# Replacements in a minibinder against CyaY

The binder covered a stretch of β-sheet and its bordering loops on CyaY, an iron-sulfur cluster assembly protein from Neisseriaceae. This surface had a hydrophobic middle, with polar and charged groups around it.

Target sequence: MMTESEFLQHSDRLFAHIEDKIDEAGLDFDCRLAGNVLTIEADDGTQIIVNRHTPNQELWIAAKSGGYHFSHQNGAWLATRDGSEFFAVLNQALSAAAGETAEIPPFSG

Starting binder, 79 residues: SPEEEEQAELQDQLNYARVLFQNALNDAVKLQKRTGRKVPLKDFSKKLDKIIAANIKPKFVAEAKAVQAEYVAKLKKAQ

Here is the predicted structure of the unmutated complex.
Amino acid sequence: MMTESEFLQHSDRLFAHIEDKIDEAGLDFDCRLAGNVLTIEADDGTQIIVNRHTPNQELWIAAKSGGYHFSHQNGAWLATRDGSEFFAVLNQALSAAAGETAEIPPFSG
Amino acid sequence: SPEEEEQAELQDQLNYARVLFQNALNDAVKLQKRTGRKVPLKDFSKKLDKIIAANIKPKFVAEAKAVQAEYVAKLKKAQ
């Protein structure tokens, strides 16, 4: 389990990674970070929300297709209900919003 | 059961709607602070209509509109 400071630093770098890789890949999404909420918006107004919840040290992805909560386990962010990996879920949401394959590489730290 | 699955799906959709509406409310409040002007409630409500249309499954639109009314009231209170 990370300390609160480690969680905030790691999730800050993860949010930056997501923004950077979306831009680097030329994916047609606008990213906006406001506090604990990263909003990823497609041209048609479809939104993908990535939140962090500091007290529980969790990340959350919310998209039209549903919501997932993730805890950090052995160097990976894994969904609490089924073990899905964070970037697998995020890439599914990005691809669904784009209507075509839209993926970014996982964050290694 | 099908009824339990639909209830869970509805709750997920309403949670999603609340996040989207809260973000829009925060933007509207920031804009009012920056400009010194009230954001017309009708314009804000239309923005939330567009958010619902783009993001909320059609079968849950009526429930999302009930949540929307809460957020229009929140903006009114912030004016």
């Amino acid at each position: 389990m990370m300390t609160e400071s480690e969680f905030l630093q790691h999730s800050d770098r993860l949010f930056a990674h997501i923004e950077d890789k979306i831009d680097e890949a030329g994916l047609d999404f606008d990213c906006r970070l406001a506090g604990n909420v990263l909003t990823i918006e497609a041209d048609d107004g479809t939104q993908i929300i990535v939140n962090r919840h500091t007290p529980n040290q969790e990340l959350w992805i919310a998209a039209k297709s549903g919501g997932y909560h993730f805890s950090h386990q052995n160097g990976a962010w894994l969904a609490t209900r089924d073990g899905s990996e964070f970037f697998a879920v995020l890439n599914q949401a990005l691809s669904a919003a784009a209507g075509e394959t839209a993926e970014i590489p996982p964050f290694s730290g | 059961s099908p009824e339990e699955e639909e209830q869970a799906e509805l709750q997920d959709q309403l949670n999603y709607a609340r996040v989207l509406f809260q973000n829009a409310l925060n933007d509207a409040v920031k804009l009012q602070k920056r400009t010194g002007r009230k954001v017309p409630l009708k314009d804000f409500s239309k923005k939330l209509d567009k958010i619902i249309a783009a993001n909320i499954k059609p079968k849950f639109v009526a429930e999302a509109k009930a949540v929307q009314a809460e957020y229009v009231a929140k903006l009114k209170k912030a004016q």

All structures and effects below were computed, and none was confirmed by experiment. Each mutant was made from, and compared with, the best design so far, called the parent. Residues belong to the binder unless assigned to the target.

## Mutant 1

p.Leu20Thr changed a side chain lying against target Gln47 and Ile49, and p.Asn55Leu changed one hydrogen-bonded to the target backbone at Gly45 and Gln47. With both, the binder was predicted to bind far less tightly. No reliable placement emerged, perhaps because threonine offered less hydrophobic surface and leucine lacked the bonding amide.

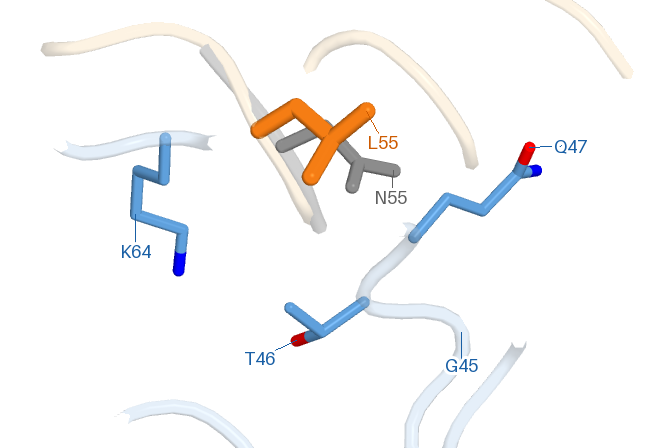
p.Asn55Leu overlaid on the parent's pose near target Gly45 and Gln47, with the old side chain gray, the new orange and target residues blue. Each close-up shows one of several predicted models, with close polar atoms joined by dashes; the text counts only contacts that most of the models share.

## Mutant 2

This mutant combined p.Tyr16Phe and p.Lys30Glu. Tyr16 had bonded to the backbone of target Gln47 and touched target Ala62, Ala63 and Lys64, while Lys30 had no lasting contact. The pair strengthened the predicted interaction and was carried forward. Phe16 lost the bond but lay against target Ile49, Ala62 and Ala63, which plausibly suited a nonpolar ring. Glu30 found no steady partner, although a contribution could not be excluded.

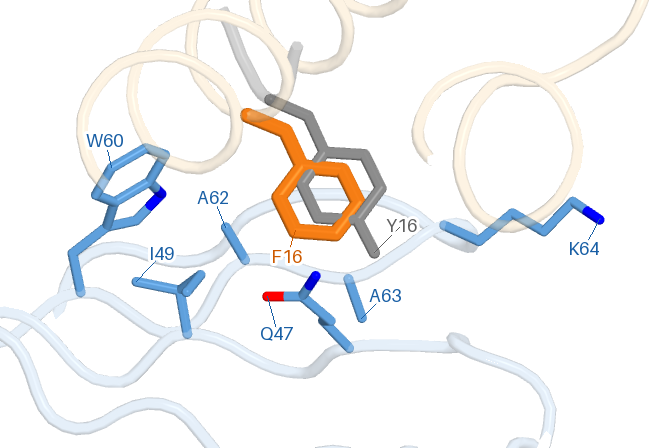
p.Tyr16Phe beside target Gln47, Ile49, Ala62 and Ala63.

## Mutant 3

p.Phe16Trp enlarged the ring resting on target Ile49, Ala62 and Ala63. The result was a looser predicted binder than the parent. Trp16 also reached target Gln47 and Lys64, but Gln13 lost its bond to target Lys64 and Val19 left target Trp60. The indole probably displaced its neighbours.

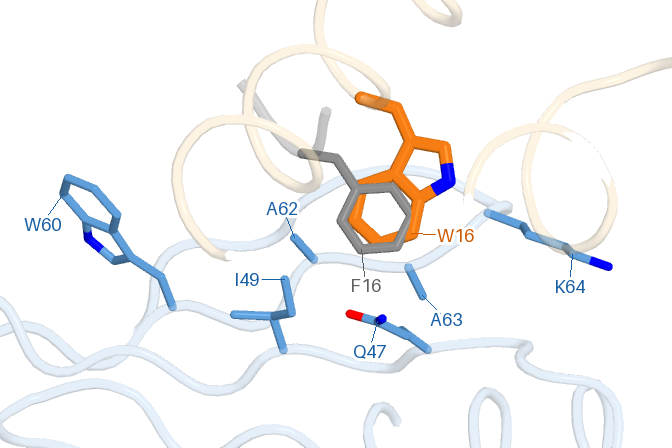
p.Phe16Trp among target Gln47, Ile49, Trp60 and Lys64.

## Mutant 4

p.Val19Ile and p.Leu20Met altered two neighbours of target Ile49, with Val19 also touching target Trp60 and Leu20 target Gln47. The computed verdict was an improved binder, which became the parent. Ile19 met target Val37 and Ile49, while Met20 kept leucine's partners. A closer hydrophobic fit seemed likely, though neither replacement could be credited alone.

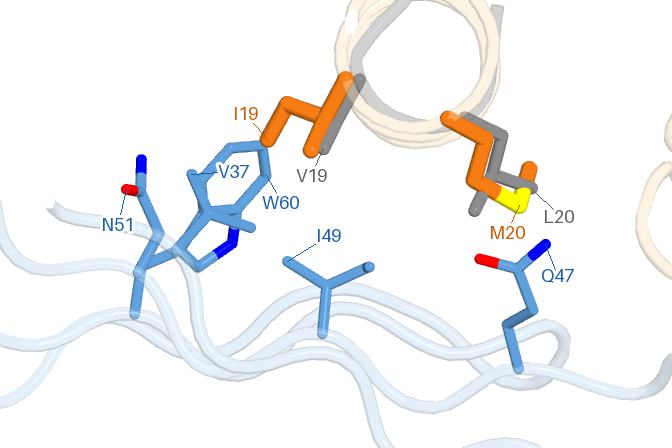
p.Val19Ile and p.Leu20Met near target Val37, Gln47 and Ile49.

## Mutant 5

p.Asp12Glu came with p.Asn23Met. Asp12 had grazed target Gly67, and Asn23 had hydrogen-bonded to target Thr39. Predicted binding worsened greatly. The binder could not be placed with confidence, so losing that bond was only one possible cause.

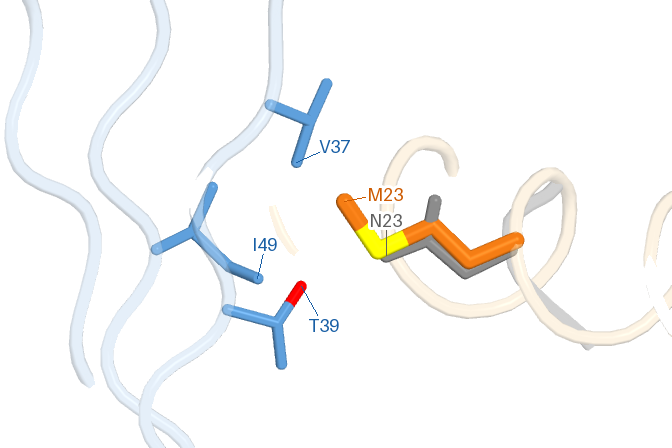
p.Asn23Met overlaid on the parent's pose near target Val37, Thr39 and Ile49.

## Mutant 6

Next came p.Asp12Glu, beside target Gly67, with p.Ile19Val, which trimmed a residue touching target Val37 and Ile49. Together they badly hurt modelled binding. In a different pose, Glu12 bonded to target Asn51 and His53, and Val19 met target Gln47, Ile49 and Ala62. Since earlier parents had carried valine, the longer acid was the likelier cause of the move.

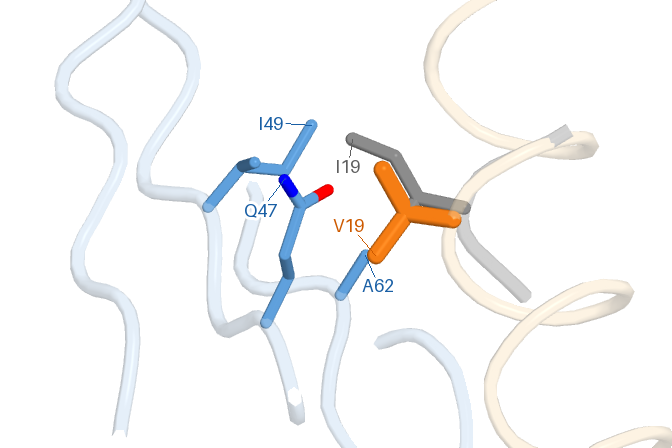
p.Ile19Val near target Gln47, Ile49 and Ala62, with the parent overlaid on the new pose.

## Mutant 7

p.Asn23Gln lengthened the amide bonded to target Thr39. With this replacement, the binder was predicted to bind less tightly. Gln23 kept the bond, so the contacts did not explain the decline.

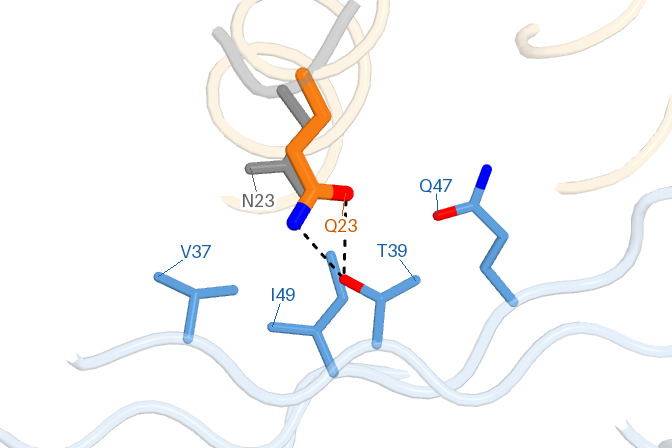
p.Asn23Gln beside target Val37 and Thr39.

## Mutant 8

p.Phe16Val removed the ring covering target Gln47, Ile49, Ala62 and Ala63, and p.Asn55Gly removed the amide bonded to target Gly45 and Gln47. The pair severely weakened the predicted interaction. No dependable pose remained, presumably because two anchoring side chains shrank at once.

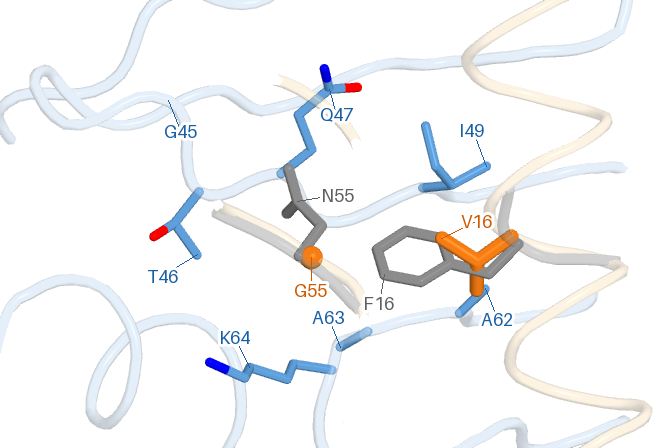
p.Phe16Val and p.Asn55Gly overlaid on the parent's pose near target Gly45, Gln47, Ile49 and Ala62.

## Mutant 9

Under evaluation was p.Ala54Lys, at a second-helix position touching target Gly45. It gave a tighter predicted binder and was carried forward. Lys54 lay along target Asp44, Gly45 and Thr46 and formed a salt bridge with that aspartate, while Lys57 gained contact with target Ser65. A positive charge within reach of the loop's acid probably explained the gain.

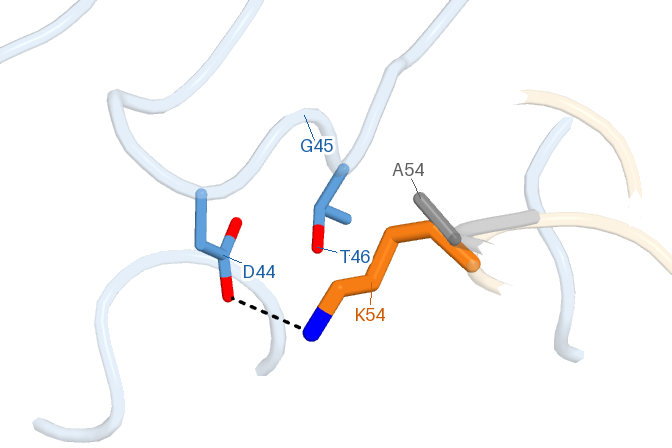
p.Ala54Lys beside target Asp44, Gly45 and Thr46.

## Mutant 10

p.Phe16Leu and p.Asn55Tyr replaced the ring over target Ile49 and the amide bonded to target Gly45 and Gln47. The computed verdict was a greatly impaired binder. The pose shifted, taking Leu16 to target Ala62, Ala63 and Gly66, and Tyr55 to target Lys64. Asp12 gained a salt bridge with target Arg81, apparently too little to offset losses that included the bond from Asn23 to target Thr39.

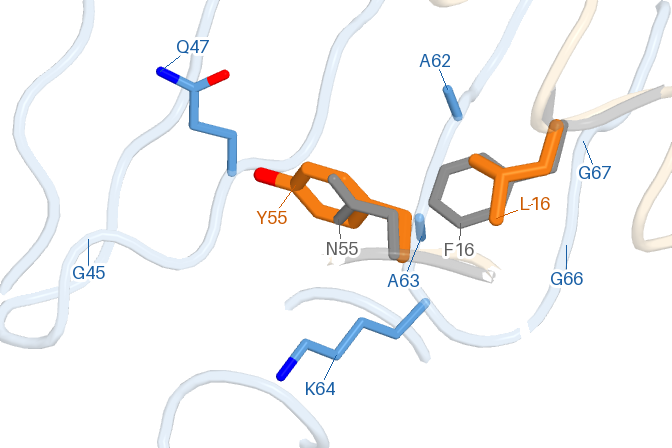
p.Phe16Leu and p.Asn55Tyr near target Gly45, Ala62 and Lys64, with the parent overlaid on the new pose.

## Mutant 11

p.Ile19Gln put a polar residue where isoleucine had touched target Ile49. Predicted binding held about steady, and the parent was retained. Gln19 kept that contact, possibly through its methylene groups, and Asp12 gained a bond to the backbone of target Gly67.

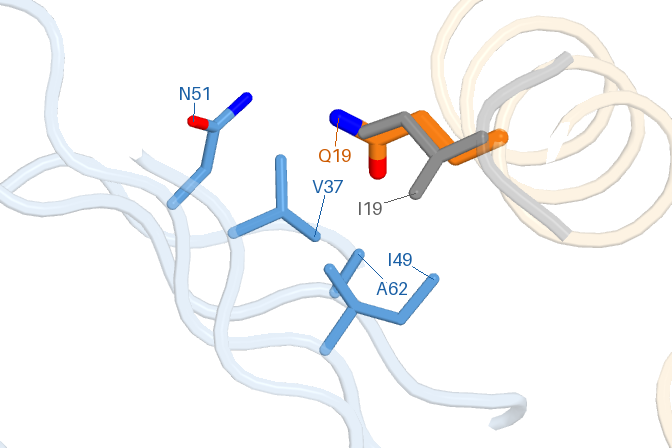
p.Ile19Gln near target Val37, Ile49 and Asn51.

## Mutant 12

p.Asn15Gln lengthened a residue resting on target Trp60, and p.Phe16Tyr restored the hydroxyl on the ring over target Ile49. They hardly changed modelled binding and were not kept. Both held their contacts, and Tyr16 added bonds to the target backbone at Gln47 and Lys64. Those bonds may only have repaid the cost of stripping water from the hydroxyl.

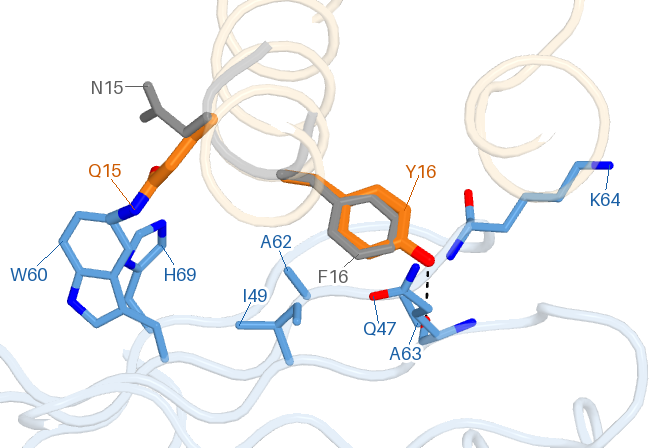
p.Asn15Gln and p.Phe16Tyr near target Gln47, Trp60 and Lys64.

## Mutant 13

p.Ala53Asp altered a residue brushing target Lys64, and p.Asn55Trp replaced the amide bonded to target Gly45 and Gln47. With these, the binder was expected to bind far less tightly. It had no trustworthy pose, perhaps because an indole could not fit so near the target backbone.

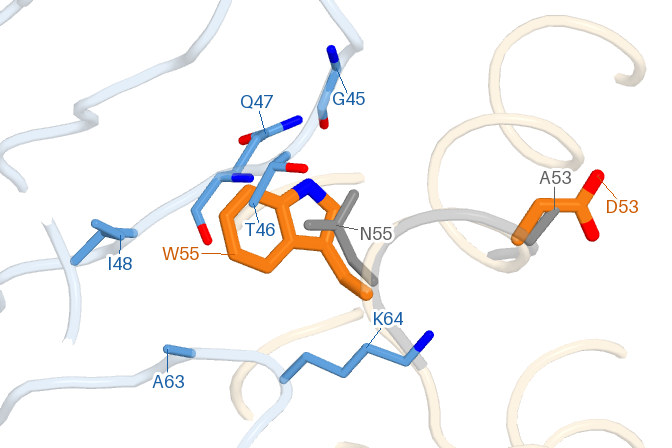
p.Ala53Asp and p.Asn55Trp overlaid on the parent's pose near target Gly45, Gln47 and Lys64.

## Mutant 14

p.Gln13Met changed a faint contact with target Ala63 and Lys64, and p.Phe16Ile replaced the ring spanning target Gln47, Ile49, Ala62 and Ala63. The pair sharply weakened the predicted interaction. Met13 only skimmed target Lys64, Ile16 met target Trp60 and Ala62, and Lys57 left target Ser65. The branched chain seemed unable to match the ring's reach.

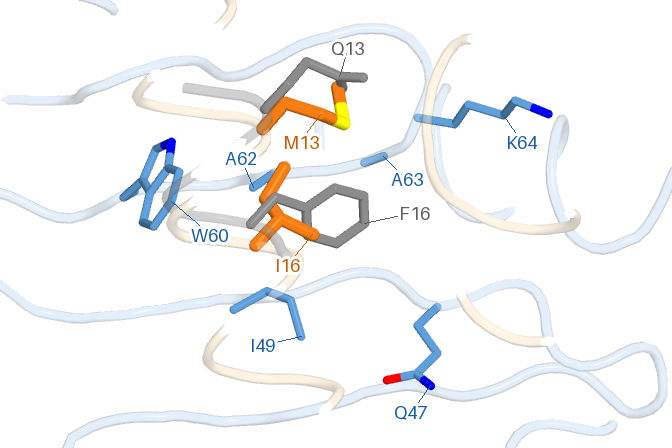
p.Gln13Met and p.Phe16Ile near target Trp60, Ala62 and Lys64.

## Mutant 15

p.Phe16Ile removed the same ring, now alongside p.Ile51Leu at a marginal contact with target Gln47. The result was a far looser predicted binder than the parent. Leu51 stayed peripheral, while Ile16 touched target Ile49, Trp60 and Ala62 but missed target Gln47 and Ala63. Two large declines sharing Ile16 pointed to the missing ring.

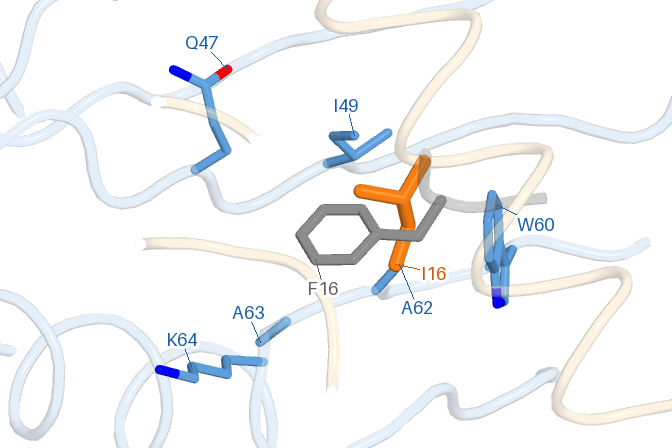
p.Phe16Ile among target Ile49, Trp60 and Ala62.

## Mutant 16

p.Lys54Arg changed the salt-bridge partner of target Asp44, and p.Lys57Leu changed a loop residue against target Lys64 and Ser65. The computed verdict was a heavily impaired binder. Arg54 bonded to the backbone of target Asp44 without the salt bridge, and Leu57 scarcely reached target Lys64. Either loss could have mattered.

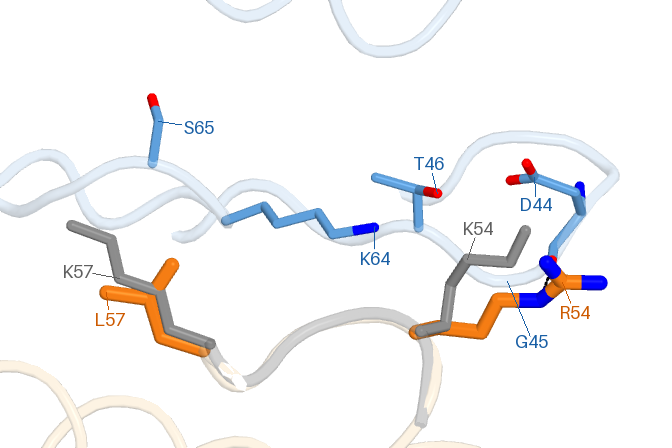
p.Lys54Arg and p.Lys57Leu near target Asp44, Lys64 and Ser65.

## Mutant 17

p.Gln11Glu, at a position without lasting contact, accompanied p.Lys54Arg at the bridge to target Asp44. Predicted binding was roughly steady, and the parent stayed. This time Arg54 kept the salt bridge, suggesting that either cation could serve and that the preceding decline involved Leu57.

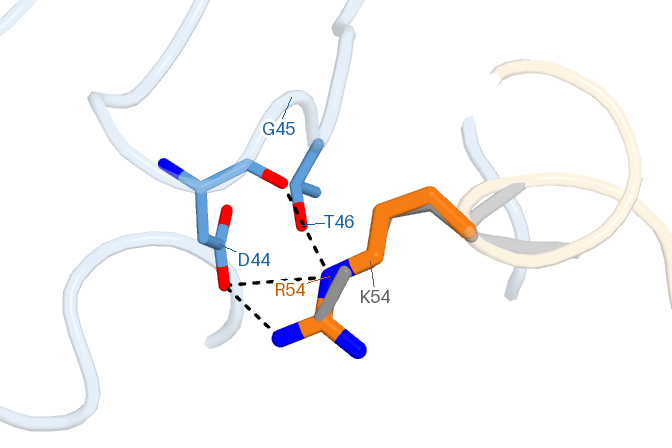
p.Lys54Arg beside target Asp44, Gly45 and Thr46.

## Mutant 18

p.Lys54Ser and p.Lys57Pro replaced the lysines that met target Asp44 and Ser65, respectively. They hurt modelled binding severely. Ser54 bonded to the backbone of target Asp44 and, through its own backbone, to target Lys64, which Pro57 only brushed. These bonds apparently could not replace the salt bridge and loop contacts.

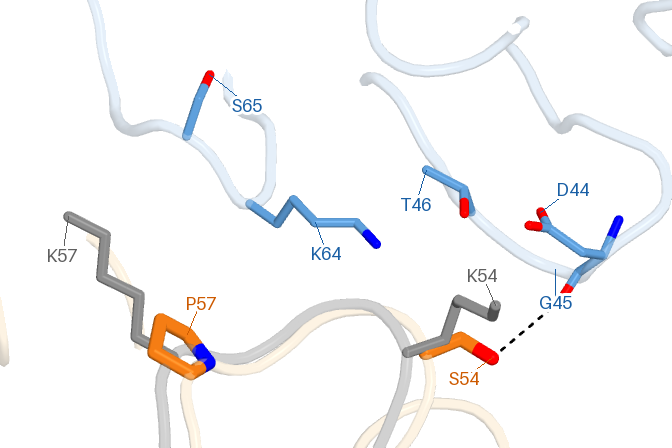
p.Lys54Ser and p.Lys57Pro near target Asp44, Lys64 and Ser65.

## The final design and what the target wanted

Mutant 9 was the best overall, carrying p.Tyr16Phe, p.Val19Ile, p.Leu20Met, p.Lys30Glu and p.Ala54Lys. Its predicted binding was far better than the starting design's, and its interface was modelled with confidence.

Final sequence: SPEEEEQAELQDQLNFARIMFQNALNDAVELQKRTGRKVPLKDFSKKLDKIIAKNIKPKFVAEAKAVQAEYVAKLKKAQ

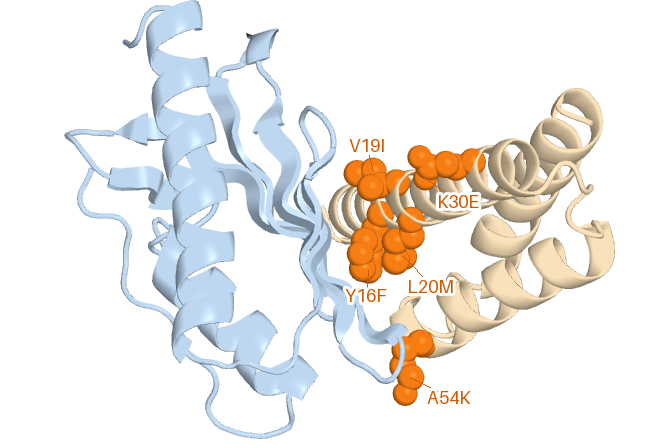
The final complex, with the target pale blue, the binder pale orange and side chains that differ from the start as orange spheres.

On the first helix, the predictions favored a single aromatic ring at position 16, phenylalanine or tyrosine, over target Ile49, Ala62 and Ala63. Ile19 and Met20 covered the adjoining sheet, although position 19 also accepted glutamine. Asparagine was preferred at 23, bonded to target Thr39. Asp27, never varied, paired with target Arg32.

On the second helix and the following loop, the predictions favored lysine or arginine at 54 facing target Asp44, Asn55 bonded to the target backbone, and Lys57 against target Lys64 and Ser65.

They disfavored tryptophan at 16 and glutamine at 23. Every mutant with an aliphatic residue at 16, glutamate at 12, or a replacement of Asn55 or Lys57 was also predicted to bind far worse, though each carried a second replacement that may have shared the blame.